Minibinder mutations against an S-adenosyl-L-methionine-dependent methyltransferase

The target was an S-adenosyl-L-methionine-dependent methyltransferase, possibly a single domain of the enzyme. Its binding site spanned helices, a beta strand and the neighbouring loops.

Target sequence: MGDTIFKKDATAQGVAKQRYIESLAEPDRRVIYDPYAEYFVLGAGLIKLLGHKLSVWMTRKFARGFHEHLIARTRFIDDVVNQSAAENIERYVILGAGYDSRPYRLDLPSRIKVFEVDQAEVQSQKRAKLPSIFKVPILSHMSVSILIASC

Starting 70-residue minibinder: QSPKIHSKGGLIILIINRDDPSDVTVVDANKPHKASGKYKRYVRKLFGDDDDVSDEELEEIYKKYSFIPN

Co-folded model of the target and the binder:
């Protein structure tokens, strides 16, 4: 029980870590930019000190393709969301959002309502990490809801 | 059950049409569409000049990491 919850947070940290690493790349070369990722990542200061190039090299050393896979799929989905935002779409529902920051890092029209669905404990952890006040405002378009699935 | 809709399946995004709420597009963030090749182009771009990645290695990378939740 406890191990599953701990491993779930560690996985979400690892995924967010890759977005932070990519966000350290030069603006004209990076595939995504996530200014919120650092608030979810333990050791973000060390990663900033290492920089993008060394951090990616280390990730490839231990888990080749991990960084590239996670960033590529993130960018692919960003493209889908951005393209659909120009169309007749009013609502996004994000299931299992975890540390996903799309609702506040994608510049979506205010007419689009975004709902994040996750376990309440995960959402509480996410909210607690984001109000590192004075550095990054919480986006007003973020909506949080919990879907209680009758499995 | 648990309300963990995709503890193993990762992030799923539902895009709901304003004029027809039954018109729902499902995007599984952990399993990009294989036919597009867009995922593969992004992976190659991310490897850049440092590595030449074959199609076989791209498939291995996809299989290896497609199960990681968001």
């Amino acid at each position: 029980m406890g191990d599953t919850i701990f491993k779930k947070d560690a996985t979400a940290q690892g995924v967010a870590k890759q977005r932070y690493i990519e966000s350290l790349a030069e603006p004209d070369r990076r595939v995504i930019y996530d200014p919120y990722a650092e608030y979810f990542v333990l050791g973000a200061g060390l990663i900033k000190l290492l920089g993008h190039k060394l951090s990616v090299w280390m990730t490839r050393k231990f888990a080749r393709g991990f960084h590239e896979h996670l960033i590529a799929r993130t960018r692919f989905i960003d493209d889908v969301v951005n393209q659909s935002a120009a169309e007749n779409i009013e609502r996004y529902v994000i299931l299992g959002a975890g540390y996903d920051s799309r609702p506040y890092r994608l510049d979506l029209p205010s007419r689009i309502k975004v709902f994040e669905v996750d376990q309440a404990e995960v959402q509480s952890q996410k909210r607690a990490k984001l109000p590192s006040i004075f550095k990054v405002p919480i986006l007003s378009h973020m909506s949080v809801s919990i879907l209680i699935a009758s499995c | 059950q648990s309300p963990k809709i995709h503890s193993k399946g990762g992030l799923i995004i539902l895009i709901i049409n304003r004029d027809d709420p039954s018109d729902v597009t499902v995007v599984d963030a952990n399993k990009p569409h294989k036919a597009s090749g867009k995922y593969k182009r992004y992976v190659r771009k991310l490897f850049g000049d440092d590595d030449d990645v074959s199609d076989e290695e791209l498939e291995e990378i996809y299989k290896k990491y497609s199960f990681i939740p968001n």

All structures and outcomes were computed rather than measured, with each effect derived by comparing predicted interfaces. Each mutant was made from the running best and compared with it, and its mutations were carried forward only where stated.

1. The first mutant combined R to K at position 18 with K to N at position 31, both in binder loops. R18 had hydrogen-bonded to target N88 and rested against N88 and E90, while K31 had no lasting contact. Given these mutations, the binder was predicted to bind about as before. K18 kept the backbone hydrogen bond and the packing, which probably made the arginine side chain replaceable.

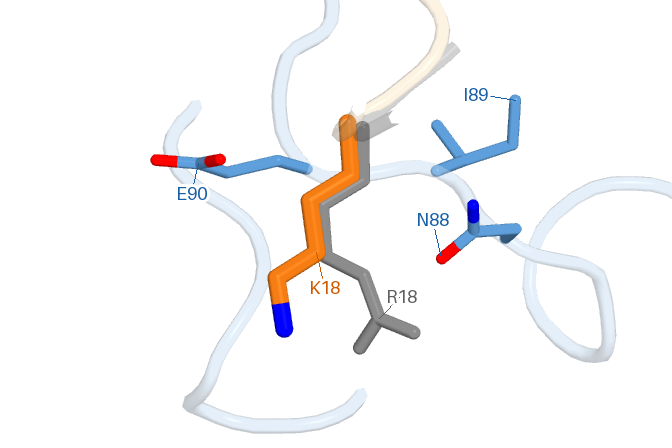
R to K at binder position 18, with the old side chain gray, the new one orange, and target N88, I89 and E90 blue. Throughout, dashed lines are the polar contacts of just the one model drawn; the text counts only contacts that most of the models share.

2. E to Y at position 57 replaced a residue in the binder's second helix that had formed a salt bridge with target R64. Predicted affinity came out roughly flat. Y57 hydrogen-bonded to the same arginine, suggesting that a negative charge was not required here.

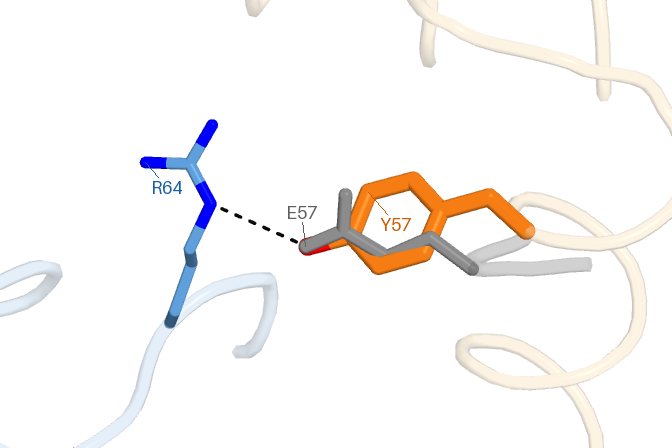
E to Y at binder position 57, shown with target R64.

3. H to I at position 6 changed a binder loop residue with no consistent target contact. With this mutation built in, the target was expected to find the binder an essentially unchanged partner. I6 found no stable contact either, so its hydrophobic surface apparently went unused.

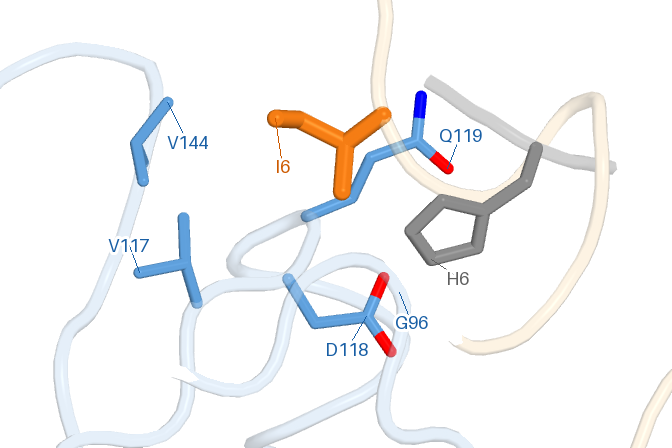
H to I at binder position 6, with the old binder overlaid on the new pose and target G96, V117, D118 and Q119 drawn.

4. D to G at position 19 removed a binder loop side chain that had hydrogen-bonded to target N88. The mutant was predicted to bind much like the running best. G19 only grazed N88, and binder R18 also lost a hydrogen bond to it. These bonds probably added little, as is common where water can replace a polar partner.

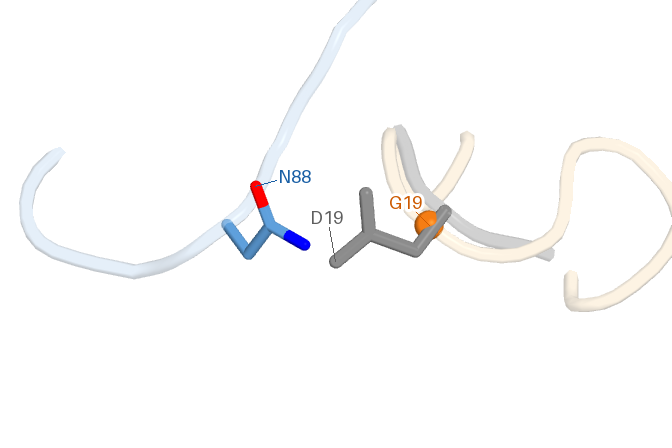
D to G at binder position 19, shown with target N88.

5. This mutant paired H to W at position 6 with L to H at position 46. Binder H6 had no regular partner, while L46, in the first helix, had nestled against target V31, E68, I71 and A72 and made a backbone hydrogen bond to R60. Computed affinity fell sharply. W6 gained packing on target L95, G96 and V117 through Q119. H46 hydrogen-bonded to target E22 but no longer reached I71 or A72. A polar ring plausibly suited that hydrophobic patch poorly, although neither mutation was tested alone.

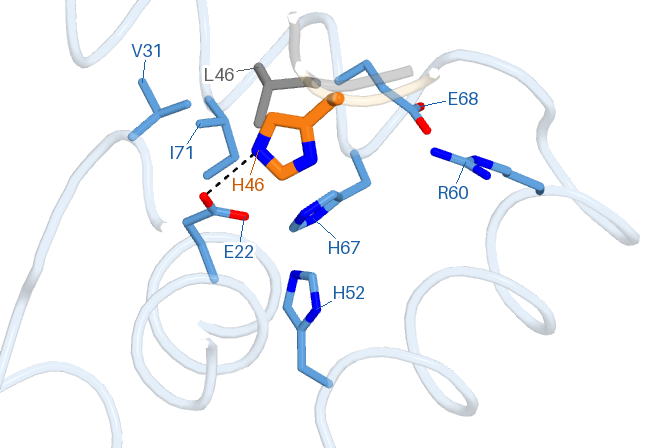
L to H at binder position 46, shown with target E22, V31, R60, E68 and I71.

6. E to N at position 57 put a shorter, neutral side chain in place of the glutamate paired with target R64. In the model, the target found this binder an equally tight partner, or nearly so. N57 made no persistent contact, which suggested that the salt bridge was dispensable even without a hydrogen bond to replace it.

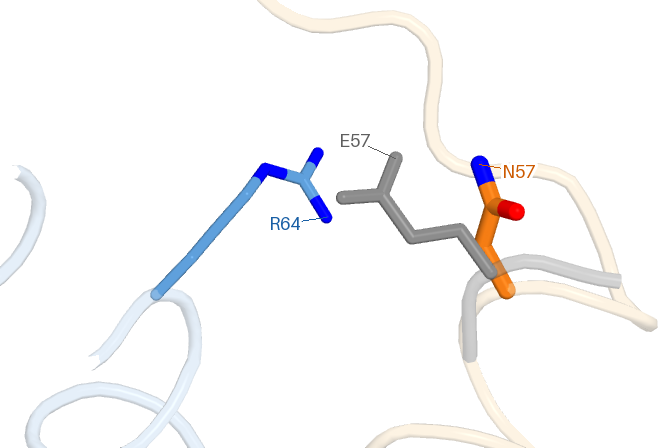
E to N at binder position 57, shown with target R64.

7. S to I at position 2 came together with I to Y at position 13. Binder S2, in a loop, had no settled contact, and I13, in the first strand, had leaned on target I94. With both mutations, the binder was expected to bind about as well as before. I2 remained unengaged, whereas Y13 reached target I77, V81, I94 and R102 and hydrogen-bonded to D100 and R102. Binder V27 lost its contact with target I77. That loss, or the cost of stripping water from the hydroxyl, may have offset the gains.

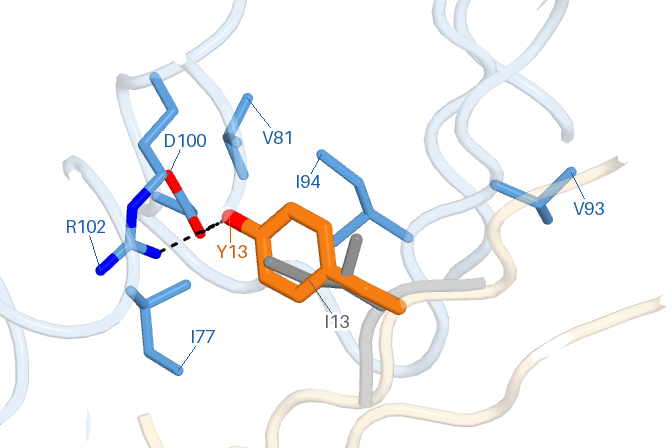
I to Y at binder position 13, shown with target I77, V81, I94, D100 and R102.

8. K to L at position 38 changed a residue in the binder's first helix that had lain against target F76 and formed a salt bridge with D79. The affinity prediction stayed about level. L38 gave up the salt bridge but still met F76, so a hydrocarbon surface against that ring seemed sufficient.

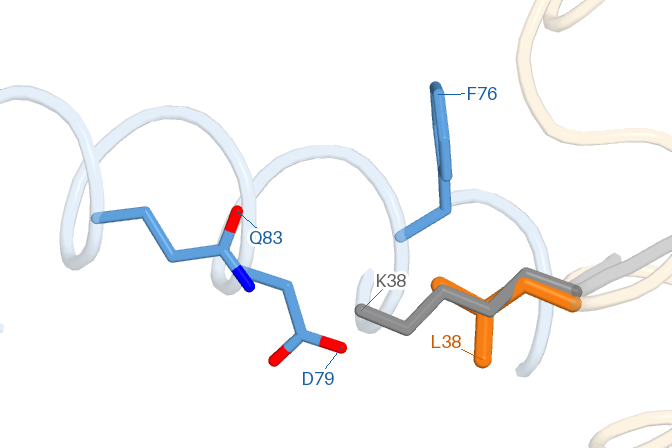
K to L at binder position 38, shown with target F76, D79 and Q83.

9. E to A at position 57 trimmed the binder's salt-bridge partner for target R64 down to a methyl group. The target was predicted to find this a largely unchanged partner. A57 had no sustained contact, while at the binder's tail P69 and N70 gained hydrogen bonds to target R73 and D100, respectively. As with tyrosine and asparagine, the side chain at position 57 appeared to matter little.

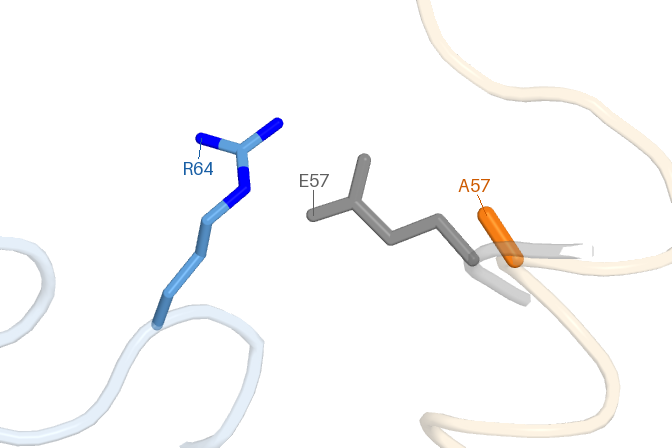
E to A at binder position 57, shown with target R64.

10. This mutant carried L to M at position 11 and P to N at position 69, both in binder loops. L11 had touched target I94 and D100, and P69 had rested on target T11. Given the pair, the binder was predicted to bind better, and it became the running best. M11 kept the leucine's contacts and extended to target G96 and A97, while N69 only brushed T11, V15 and R73. Binder I13 also gained packing on target Y92, as did binder P32 on target R73. Flexible, unbranched methionine may have followed the target loop more closely, or removing proline may have relaxed the tail, but the effects could not be separated.

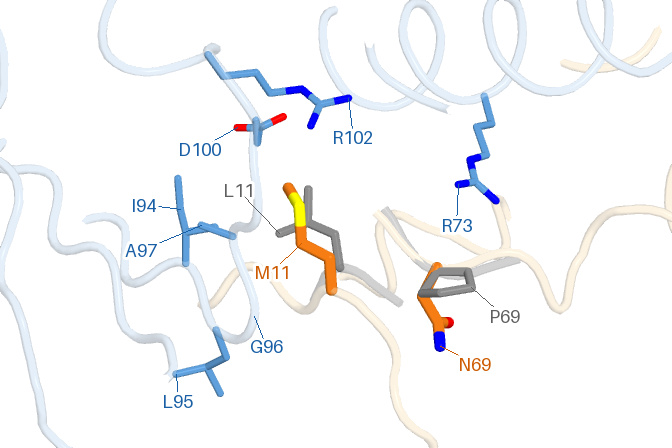
L to M at binder position 11 and P to N at position 69, shown with target R73, I94, G96, A97 and D100.

11. S to D at position 66 altered a residue in the binder's second helix that had only skimmed target H69 and R73. Predicted affinity went down. D66 stayed just as peripheral, while distant packing was lost between binder H6 and target G96 and between binder I13 and target Y92. The local contacts did not explain the decline.

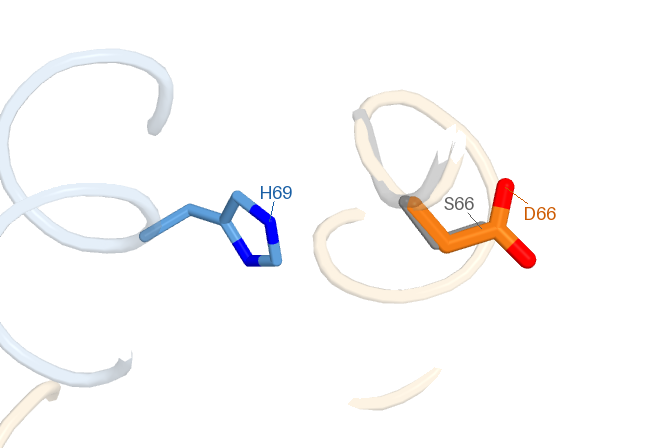
S to D at binder position 66, shown with target H69.

12. I to V at position 12 shortened a binder strand residue that had both packed against target L95 and hydrogen-bonded to it, backbone to backbone. The modelled binder remained about as tight a partner for the target. V12 lost the packing but held the hydrogen bond, suggesting that strand pairing counted for more here than side-chain bulk.

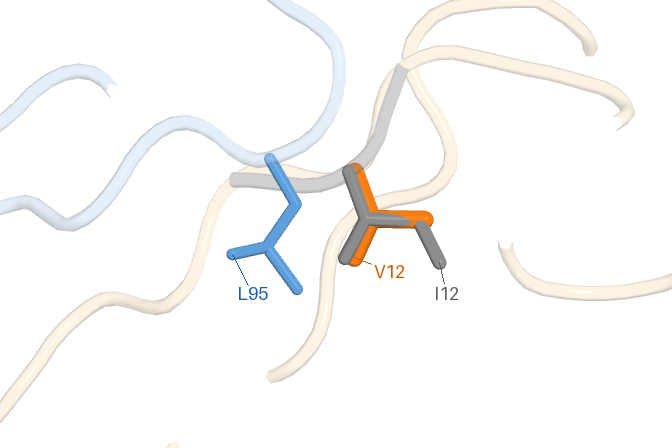
I to V at binder position 12, shown with target L95.

13. L to F at position 46 was combined with Y to F at position 65. Binder L46 had sat among target V31, E68, I71 and A72. Binder Y65, in the second helix, had covered target R64, G65, F66 and H69 and hydrogen-bonded to the R64 backbone. The mutant was predicted to bind far worse. F46 lost contact with A72. F65 lost its hold on R64, though it gained packing on target A63 and a backbone hydrogen bond to H69. A ring too bulky for position 46, the missing hydroxyl at 65, or both could have been responsible.

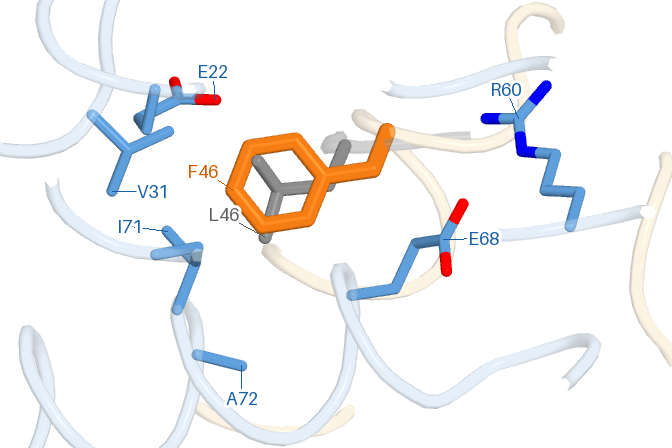
L to F at binder position 46, shown with target V31, R60, E68, I71 and A72.

14. I to K at position 16 accompanied I to E at position 68. In the binder's first strand, I16 had paired with the backbone of target E90 and R91 and lain along R91. In the tail, I68 had touched target F66 and made a backbone hydrogen bond to R73. Computed affinity dropped. The binder shifted on the target, with K16 trading its strand pairing for a salt bridge to target E87 and packing on I89, and E68 finding no stable partner. Binder M11 moved from target I94, G96 and A97 to L95. Adding charge at either hydrophobic position, or both, probably unsettled the fit.

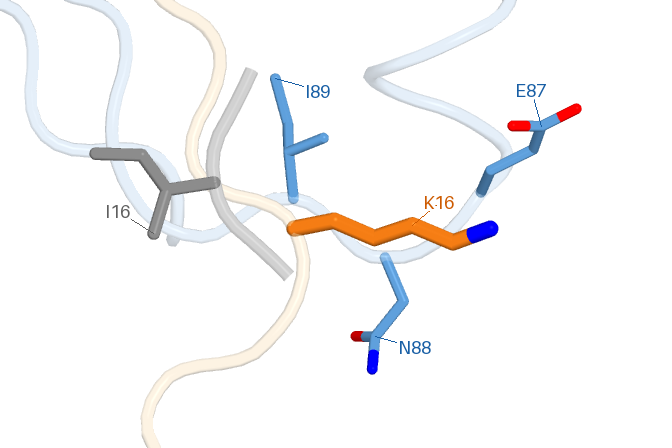
I to K at binder position 16, with the old binder overlaid on the new pose and target E87, N88 and I89 drawn.

15. I to K at position 12 placed a charge on the binder strand, where isoleucine had met target L95 through both backbone and side chain. The target was expected to find the binder much the same partner. K12 preserved both interactions, presumably because lysine's hydrocarbon stem could lie against L95 while its charged tip stayed in water.

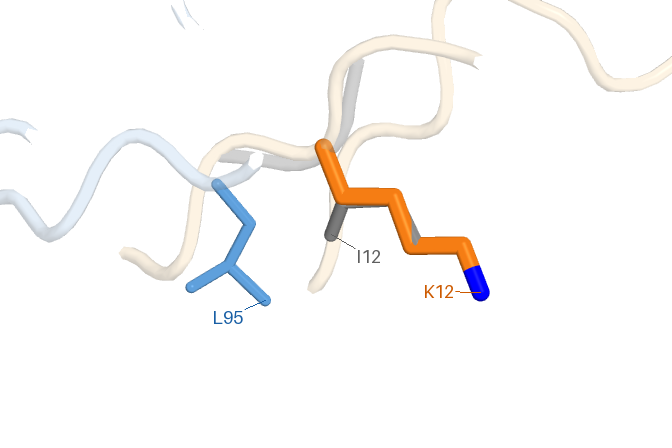
I to K at binder position 12, shown with target L95.

16. H to D at position 33 changed a binder loop residue that had made only glancing contact with target F76. Given this mutation, the binder was predicted to bind better, and it became the running best. D33 settled against F76, while binder H6 lost its contact with target G96. The smaller side chain may have let the loop sit closer to the ring, although aspartate is not an obvious partner for phenylalanine and the contacts gave only a partial explanation.

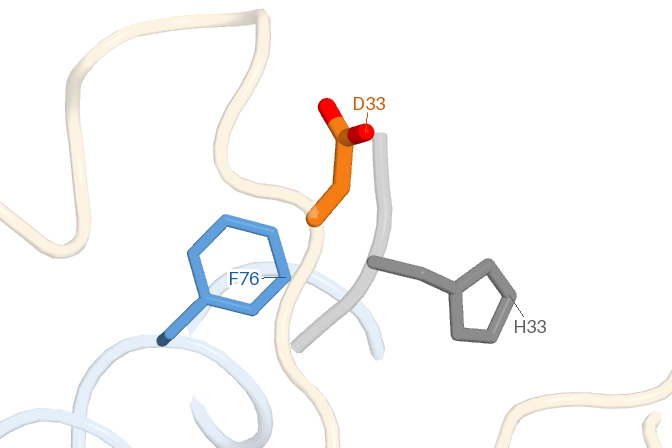
H to D at binder position 33, shown with target F76.

17. Y to R at position 39 replaced a tyrosine in the binder's first helix that had hydrogen-bonded to target H69 and pressed against H69 and A72. Predicted affinity went steeply down. R39 scarcely reached A72, and the binder changed its seating, with N30 and P32 coming off target R73 and M11 off target A97. The tyrosine had probably anchored the helix in a way that flexible, charged arginine could not.

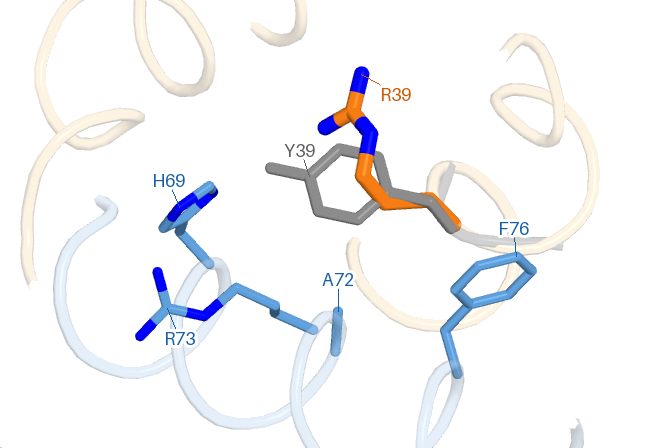
Y to R at binder position 39, shown with target H69, A72, R73 and F76.

18. E to Q at position 57 was paired with Y to W at position 65. Binder E57 had formed the salt bridge with target R64, and Y65 had hydrogen-bonded to the R64 backbone while covering G65, F66 and H69. In the prediction, the target found this an essentially unchanged partner. Q57 hardly met R64, but W65 kept the tyrosine's interactions and added target A63. Like tyrosine, tryptophan offers an aromatic face and a hydrogen-bond donor, which may be why it was tolerated.

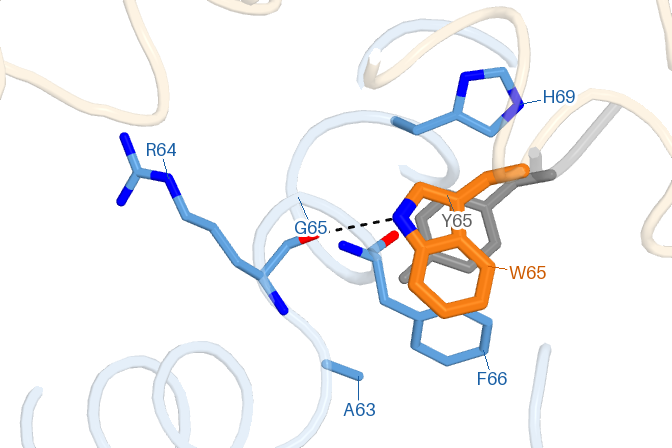
Y to W at binder position 65, shown with target A63, R64, G65, F66 and H69.

The overall best was mutant 16, which carried L to M at position 11, H to D at position 33 and P to N at position 69. It was predicted to bind far better than the starting design, and its interface was modelled with confidence.

Final sequence: QSPKIHSKGGMIILIINRDDPSDVTVVDANKPDKASGKYKRYVRKLFGDDDDVSDEELEEIYKKYSFINN

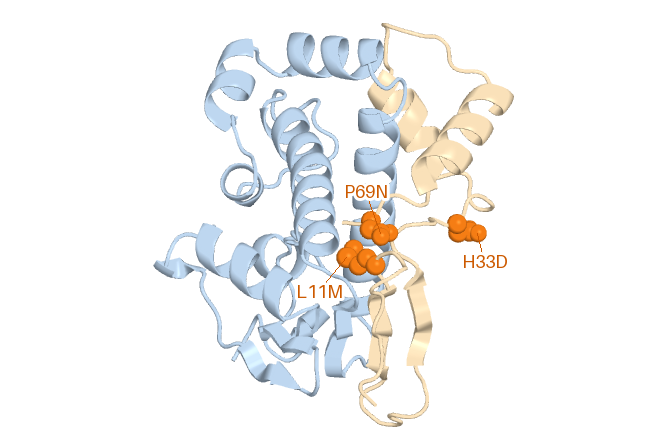
The whole final complex, with the target pale blue, the binder pale orange and the side chains that differ from the start as orange spheres.

The predictions favored a binder that paired a strand with the target's strand and set helices against the surface from target R60 to D79. On the strand side, binder positions 12, 14 and 16 supplied backbone hydrogen bonds along target E90 to L95, with hydrophobic packing from positions 13 and 15. Position 12 accepted valine or lysine, and position 13 accepted tyrosine. In the loops, the predictions favored aspartate at 33 beside target F76, and methionine at 11 together with asparagine at 69.

On the helical side, they favored tyrosine at binder position 39 against target H69 and A72, leucine at 46 against target V31, I71 and A72, and an aromatic hydrogen-bond donor at 65 facing the target R64 backbone. The salt bridges from binder positions 38 and 57 appeared optional. The predictions argued directly against arginine at 39 and aspartate at 66. Less certainly, because these mutations came only in pairs, they argued against histidine at 46 with tryptophan at 6, phenylalanine at both 46 and 65, and charged replacements for the isoleucines at 16 and 68.